Nanobody substitutions against a cupin domain protein

The nanobody covers a patch of strands and adjoining loops on a cupin type-2 domain-containing protein from Pseudomonadota, a surface that mixes aromatic, aliphatic and charged side chains. All structures and outcomes here come from computer prediction, not from laboratory measurement.

Target sequence: MFNIKIETPSLWRGLATAGIVLTAASAASAGDCPADKFKPDVREKVDFKAVGVTDTTLGSIDLEKEPANIKGRELRFRKLVIQPDGIVPWHSHGDRPALIYVAEGEIIEYASNCVVPIVHKAGEIRPEKSGTSHWWKNLGDKTVVLFVGDVRRDPDDHHM

Starting nanobody sequence: QLQLVESGGGLVQAGGSMRLSCAASGTFSIIRMGWHRQAPGKQRELVAKIFGESPYYDDSVKGRFTISRDNTKNTVYLQMNSLKVEDTAVYYCAAFTDDNNFDNYWGQGTQVTVSS

A model of the two together, with the target as the first chain:
Amino acid sequence: MFNIKIETPSLWRGLATAGIVLTAASAASAGDCPADKFKPDVREKVDFKAVGVTDTTLGSIDLEKEPANIKGRELRFRKLVIQPDGIVPWHSHGDRPALIYVAEGEIIEYASNCVVPIVHKAGEIRPEKSGTSHWWKNLGDKTVVLFVGDVRRDPDDHHM
Amino acid sequence: QLQLVESGGGLVQAGGSMRLSCAASGTFSIIRMGWHRQAPGKQRELVAKIFGESPYYDDSVKGRFTISRDNTKNTVYLQMNSLKVEDTAVYYCAAFTDDNNFDNYWGQGTQVTVSS
Repeated sequence: MFNIKIETPSLWRGLATAGIVLTAASAASAGDCPADKFKPDVREKVDFKAVGVTDTTLGSIDLEKEPANIKGRELRFRKLVIQPDGIVPWHSHGDRPALIYVAEGEIIEYASNCVVPIVHKAGEIRPEKSGTSHWWKNLGDKTVVLFVGDVRRDPDDHHM
Repeated sequence: QLQLVESGGGLVQAGGSMRLSCAASGTFSIIRMGWHRQAPGKQRELVAKIFGESPYYDDSVKGRFTISRDNTKNTVYLQMNSLKVEDTAVYYCAAFTDDNNFDNYWGQGTQVTVSS
């Protein structure tokens, strides 16, 4: 008598679902981290050196000597030139706020608090304040030019 | 995890054509794909890459090779025409992703041999 009654066709239907991985082509977000992609500490520090980057201080103001009178701080303006496949290494903006203007090209930011990389195009400004650490890469085939205004510690401060 | 599976390599006569394919699968989103090659005793070098819709070619292959990408399949292709003996190498698929890695993910490589 009977060994039968098998409804087993339903069993390997589960196997057909195993291959449905959303390989979404949406790889990067433009402009800013989308609110639903913000997560603290999703990326850890990765230790590597700058590749294909020049970083030139164009000018600075000692803020302690100005009416603003901010002790131990300077307002700095820099130009970064980043070659194709160039890498700006991991750095943090703990007490060093910055405004980054993309003058030429587009560049990709890998931020500590965003699950997706962020694309920055010419004409955009990226404000950076406490709680952000990141590294950047030029994935295109054209040179990228950034201008950066920041408020940093005294030059004898060995922080980046 | 990302896996890159290359196909299409083999032996071809100089002046001939060959098409390489690389399918990417996994949980990472792909930002840029490309092809590199390594000839015996030489360092791995860029052949072509595609970021968005923008292809880029090394001067040594420009006009002979065409990179294309099917984003719906996460697959990159390299059409190689007018092949020369100097094109003999192991060809590696490369991908940059949304992962926190400053370097490419790499395929296992596929041998292309161009005989005179």

Residues are numbered sequentially along each chain, without an antibody numbering scheme. Each variant makes one substitution in the parent sequence, meaning the best design so far, and is compared with it.

1. Problem: Binder R32, in CDR1, forms a salt bridge with target D85, lies against L139 and hydrogen bonds to its backbone, but also sits near the like charge of K137. What does R32→S do? Solution: The variant underperforms badly in silico and is dropped. It cannot be placed reliably on the target. Serine is probably too short and polar to replace arginine's contacts, a loss that outweighs any relief of repulsion.

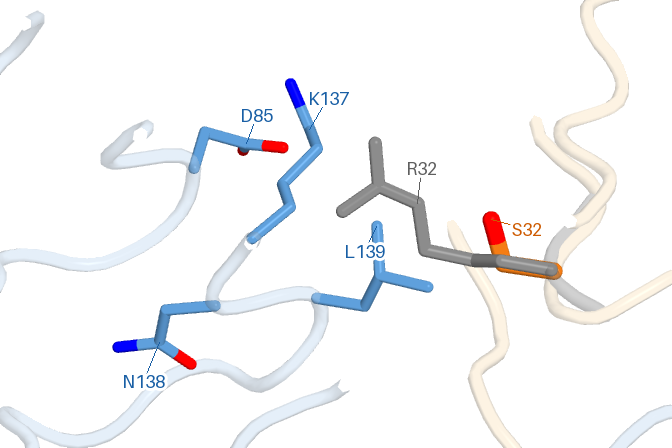
R32→S overlaid on the parent pose, with the old side chain gray, the new one orange, and target D85, K137, N138 and L139 blue. In every panel, a dashed line is a polar contact in that particular model; the text counts only contacts that most of the models share.

2. Problem: Binder I31, in CDR1, rests against target P117 and L139. How does I31→Q fare? Solution: It comes out behind in the prediction, so isoleucine stays. The modelled placement is uncertain, but a polar amide is plausibly a poor partner for these nonpolar side chains.

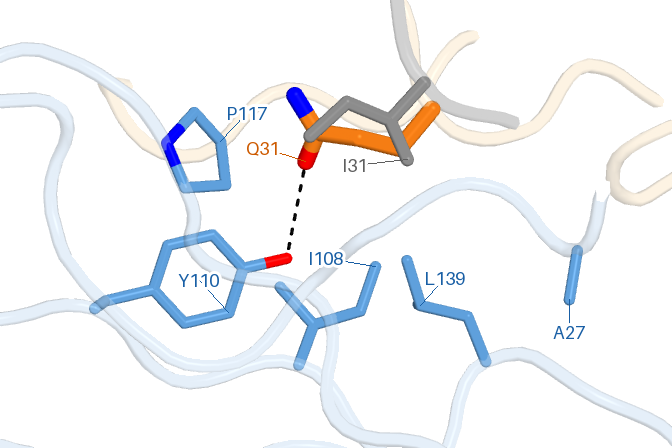
I31→Q with target A27, I108, Y110, P117 and L139.

3. Problem: Binder D99, in CDR3, only grazes target R43 and Y110. What follows from D99→S? Solution: The substitution is predicted to boost binding and joins the parent sequence. The nanobody shifts, and serine brushes the same residues as well as target W135. These faint contacts do not explain the gain, though a small neutral residue may let the loop settle more comfortably.

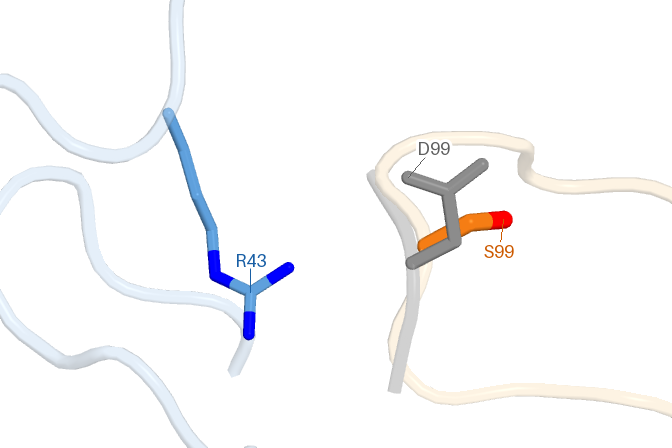
D99→S beside target R43.

4. Problem: Binder Y56, in CDR2, leans on target D141. What is the effect of Y56→V? Solution: The variant falls far behind in the prediction and is set aside. No dependable binding arrangement emerges. Short, branched valine probably cannot reach the target loop that the tyrosine ring touches.

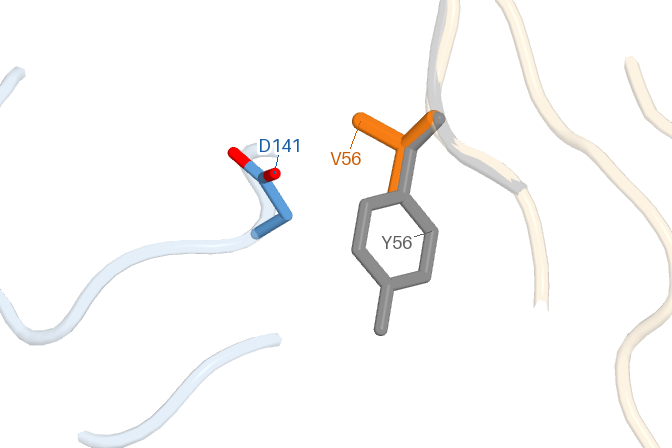
Y56→V overlaid on the parent pose, with target D141.

5. Problem: Binder N101, in CDR3, makes only glancing contact with target W135. How does N101→S compare? Solution: It performs about the same in silico, and the parent sequence keeps asparagine. The pose moves, but serine touches W135 just as lightly, suggesting that the amide contributes little.

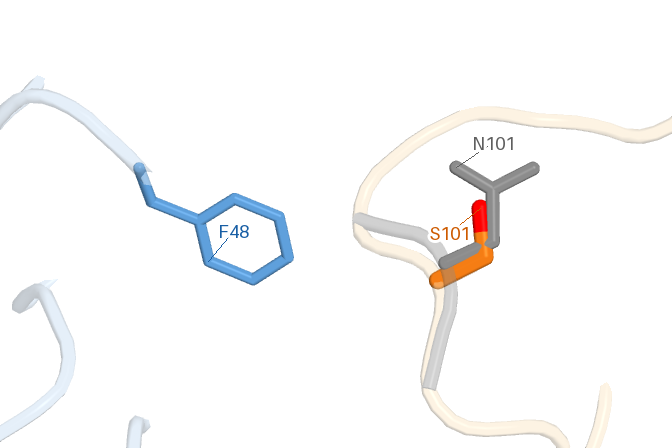
N101→S with target F48.

6. Problem: Binder F102, in CDR3, nestles among target V46, F48, I87 and W135, and its backbone hydrogen bonds to K137. What happens with F102→P? Solution: The variant outperforms in silico and becomes the parent sequence. In a shifted pose, proline keeps the contacts with F48 and W135 and the backbone bond, while giving up V46 and I87. Its ring restricts the backbone, so it may hold CDR3 in a shape worth more than the lost packing.

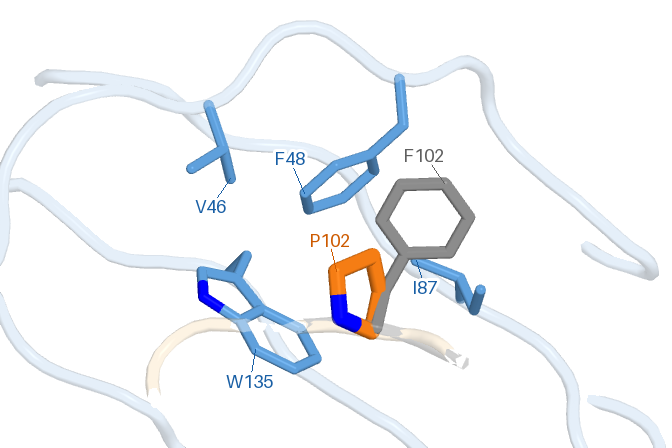
F102→P among target V46, F48, I87 and W135.

7. Problem: Binder Y56 still lies against the acidic target residue D141. What does Y56→R bring? Solution: It is predicted to diminish binding, and tyrosine remains. Arginine touches D141 but forms no salt bridge. Binder K49 also loses its hydrogen bond to the target G140 backbone, and binder F96 loses contact with target Y110 and W135. Arginine's length may explain why it costs less than valine, but the flat ring seems to seat the nanobody better than either.

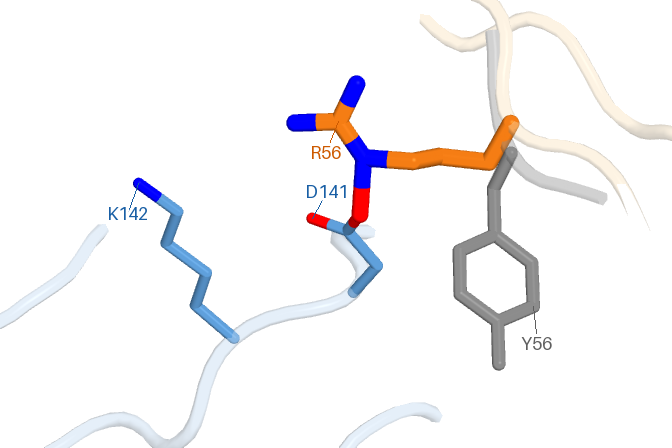
Y56→R near target D141 and K142.

8. Problem: Binder T97, in CDR3, hydrogen bonds through its backbone to target Y110. How does T97→M turn out? Solution: It underperforms by a wide margin in silico and is discarded. Methionine only skims Y110, and the hydrogen bond is gone, as is the packing of binder F96 against target W135 and of binder N100 against target R43. Compact, branched threonine probably supports the loop shape these contacts need, showing how a side chain can matter even when the backbone makes the bond.

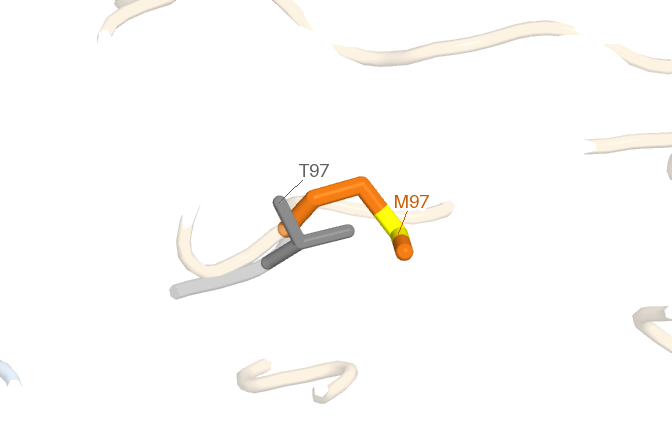
Close-up of T97→M in the binder.

9. Problem: Binder R32 still pairs with target D85 and holds L139 by packing and a bond to its backbone. What results from R32→V? Solution: The variant comes out behind in the prediction, so arginine stays. Valine retains only the packing against L139. Binder K49 trades its bond to the target G140 backbone for one to L139, while binder I31 loses contact with L139 and binder F51 with G140. Valine's nonpolar contact may be why it suffers less than serine.

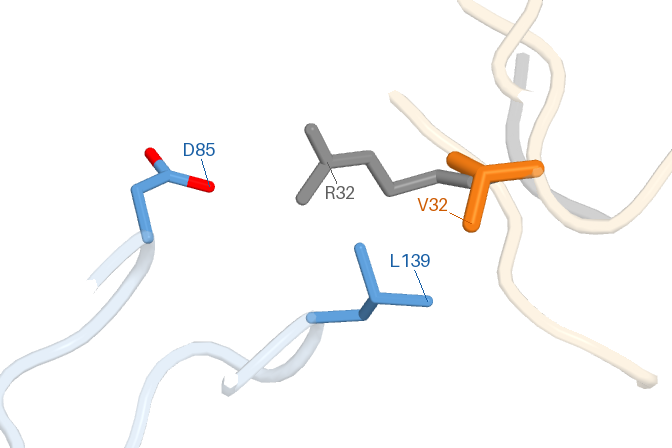
R32→V with target D85 and L139.

10. Problem: Binder N101 sits at the fringe of target W135. What does the nonpolar substitution N101→I do? Solution: The prediction is essentially level, and the parent sequence is unchanged. Isoleucine also hardly reaches W135. Binder S29 and I31 lose contact with target A27 and P117, respectively, while binder R32 is no longer close to target K137. These changes may offset one another, and position 101 itself appears tolerant.

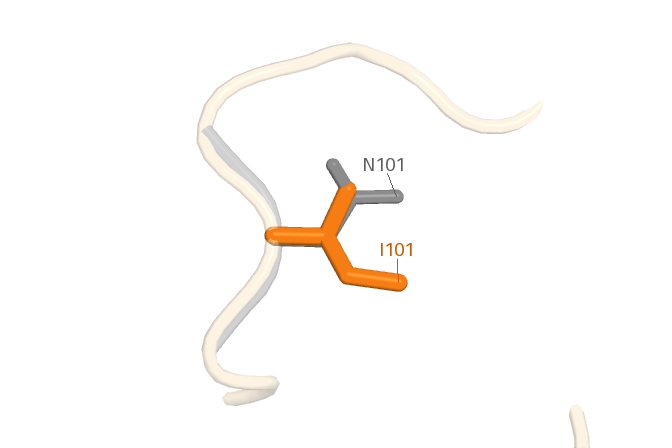
Close-up of N101→I in the binder.

11. Problem: Binder P102 meets target F48 and W135, with a backbone hydrogen bond to K137. How does P102→N perform? Solution: It is predicted to diminish binding and is not kept. Asparagine touches F48 and hydrogen bonds to K137, but lets go of W135. Contacts from binder S29, K49 and F96 to target A27, G140 and W135, respectively, also disappear. A flexible, polar residue probably suits this aromatic patch less well than proline.

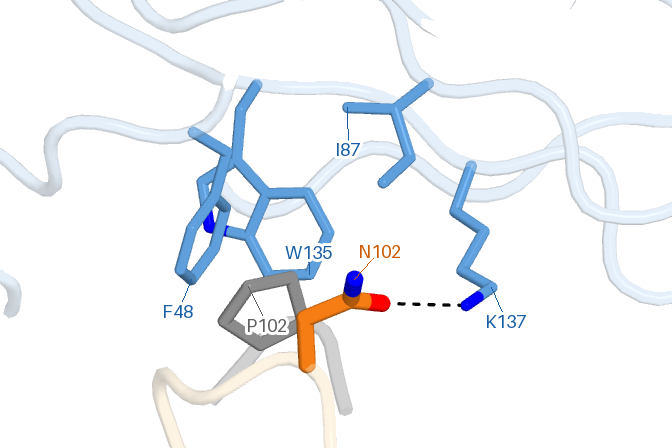
P102→N with target F48, I87, W135 and K137.

12. Problem: Binder F96, in CDR3, is surrounded by target Y110, W135, K137 and L139. What comes of adding a hydroxyl with F96→Y? Solution: The variant underperforms in silico, leaving phenylalanine in place. Tyrosine gains a hydrogen bond to K137 and still touches K137 and L139, but loses Y110 and W135. Binder R32 also sits farther from K137. Accommodating the hydroxyl likely draws the ring away from its aromatic neighbours, at a cost the new bond does not repay.

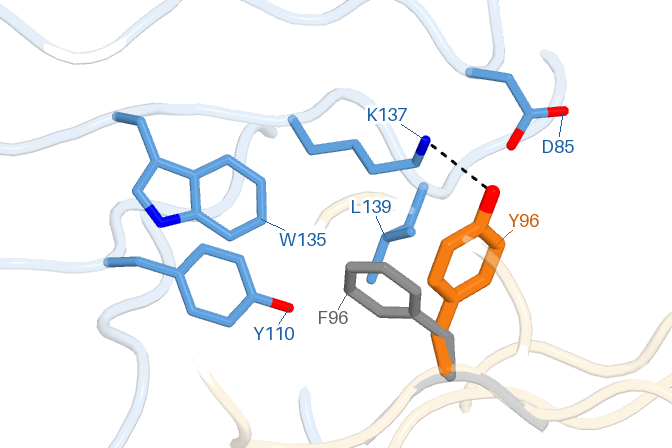
F96→Y with target D85, Y110, W135, K137 and L139.

13. Problem: The ring of binder F96 spans target Y110, W135, K137 and L139. What about the aliphatic alternative F96→L? Solution: It comes out behind in the prediction and is dropped. Leucine makes only faint contact with K137 and L139, and binder F51 parts from target G140. Being nonpolar is apparently not enough, as the site seems to need the breadth of a ring.

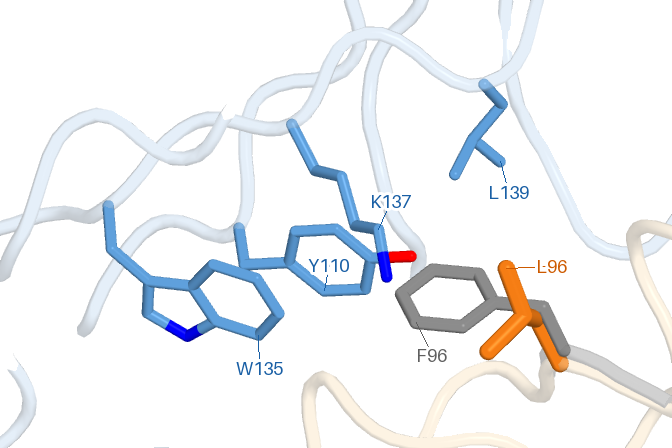
F96→L with target Y110, W135, K137 and L139.

14. Problem: Binder N100, in CDR3, rests on target R43 and hydrogen bonds to W135 and the E44 backbone. How does N100→W fare? Solution: It is predicted to diminish binding sharply, so asparagine is retained. The variant has no trustworthy placement. Tryptophan is probably too bulky here, and it cannot copy an amide's ability to both donate and accept hydrogen bonds.

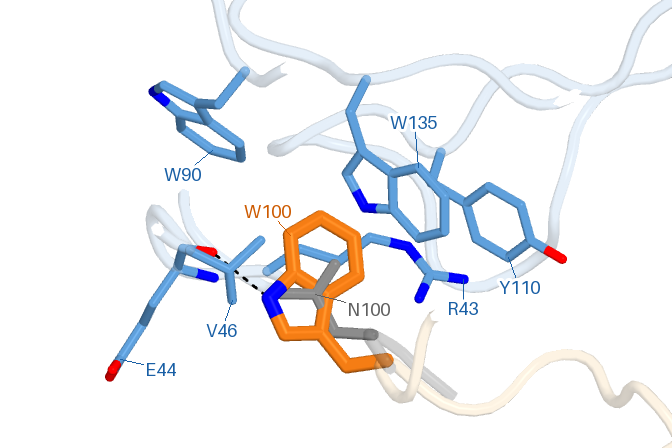
N100→W with target R43, E44, V46, W90, Y110 and W135.

15. Problem: Binder P102 lies against target F48 and W135 while its backbone bonds to K137. What is the effect of P102→A? Solution: The variant underperforms in silico, and proline stays. Alanine preserves all these contacts, although binder S29 loses its contact with target A27. With so little local change, proline's advantage plausibly lies in its restraint of the backbone.

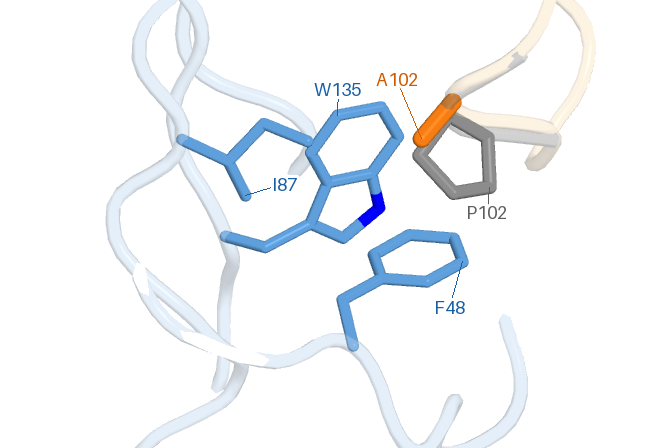
P102→A with target F48, I87 and W135.

16. Problem: Binder I31 contacts target P117 and L139. What happens when I31→L swaps it for its isomer? Solution: The variant comes out ahead in the prediction and becomes the parent sequence. Leucine touches the same residues, so the contacts alone do not account for the gain. Its different branching may fit the patch more snugly while keeping the nonpolar character that glutamine lacks.

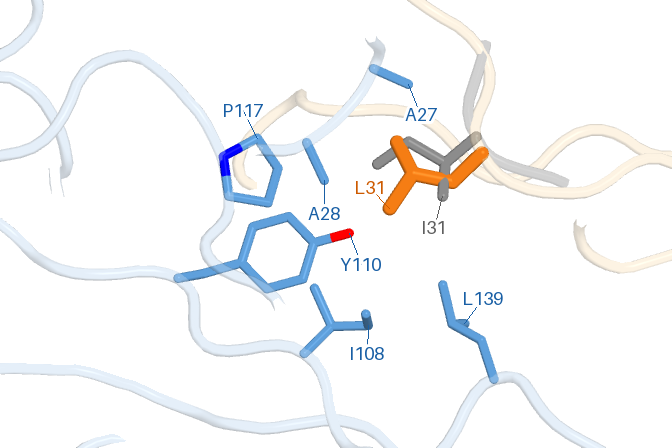
I31→L with target A27, A28, I108, Y110, P117 and L139.

17. Problem: Now beside L31, binder R32 keeps its salt bridge to target D85 and its hold on L139. How does R32→T compare? Solution: It underperforms heavily in silico and is not adopted. No reliable complex is predicted. Threonine resembles valine in shape but carries a hydroxyl like serine, so it probably forfeits the salt bridge while offering L139 a poorer nonpolar surface than valine does.

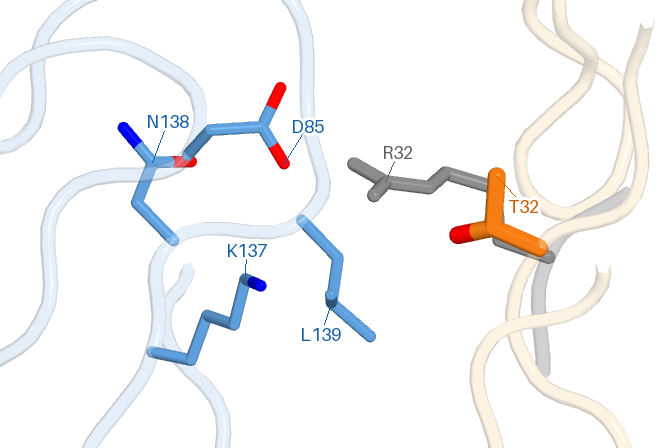
R32→T overlaid on the parent pose, with target D85, K137, N138 and L139.

The best design carries I31→L, D99→S and F102→P. It comes out far ahead of the starting nanobody in the prediction, and its interface is modelled with confidence.

Final sequence: QLQLVESGGGLVQAGGSMRLSCAASGTFSILRMGWHRQAPGKQRELVAKIFGESPYYDDSVKGRFTISRDNTKNTVYLQMNSLKVEDTAVYYCAAFTDSNNPDNYWGQGTQVTVSS

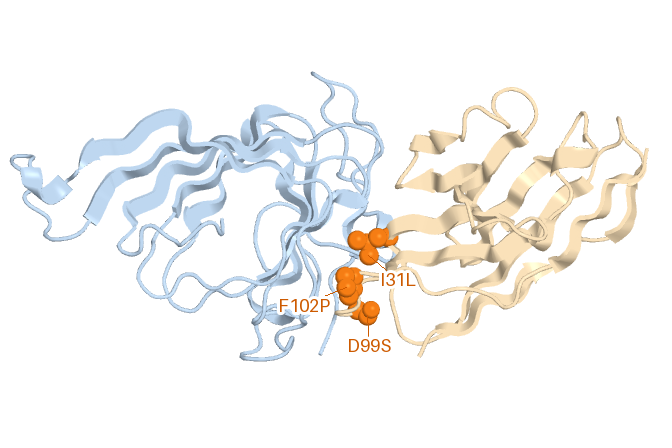
The whole final complex, with the target pale blue, the binder pale orange, and the side chains from I31→L, D99→S and F102→P as orange spheres.

The predictions favor a binder that covers target L139 and the aromatic residues F48, Y110 and W135, with well-placed polar contacts alongside. In CDR1, that means a nonpolar residue at 31, preferably leucine, against target P117 and L139, and arginine at 32 to reach both D85 and the L139 backbone. In CDR2, tyrosine is preferred at 56, against target D141. Binder K49 also pairs with target D85, and binder F51 covers target E106, I108, L139 and G140, though no variant tests either position.

In CDR3, the predictions favor a plain phenyl ring at 96, threonine at 97, serine over aspartate at 99, a small hydrogen-bonding amide at 100 and proline at 102. Binder D98, also untested, contacts target R43 and P117, while position 101 accepts asparagine, serine or isoleucine about equally. The choices to avoid are short side chains at 32 and 56, methionine at 97 and tryptophan at 100. Glutamine at 31, arginine at 56, tyrosine or leucine at 96, and the tested alternatives to proline at 102 are also expected to weaken binding.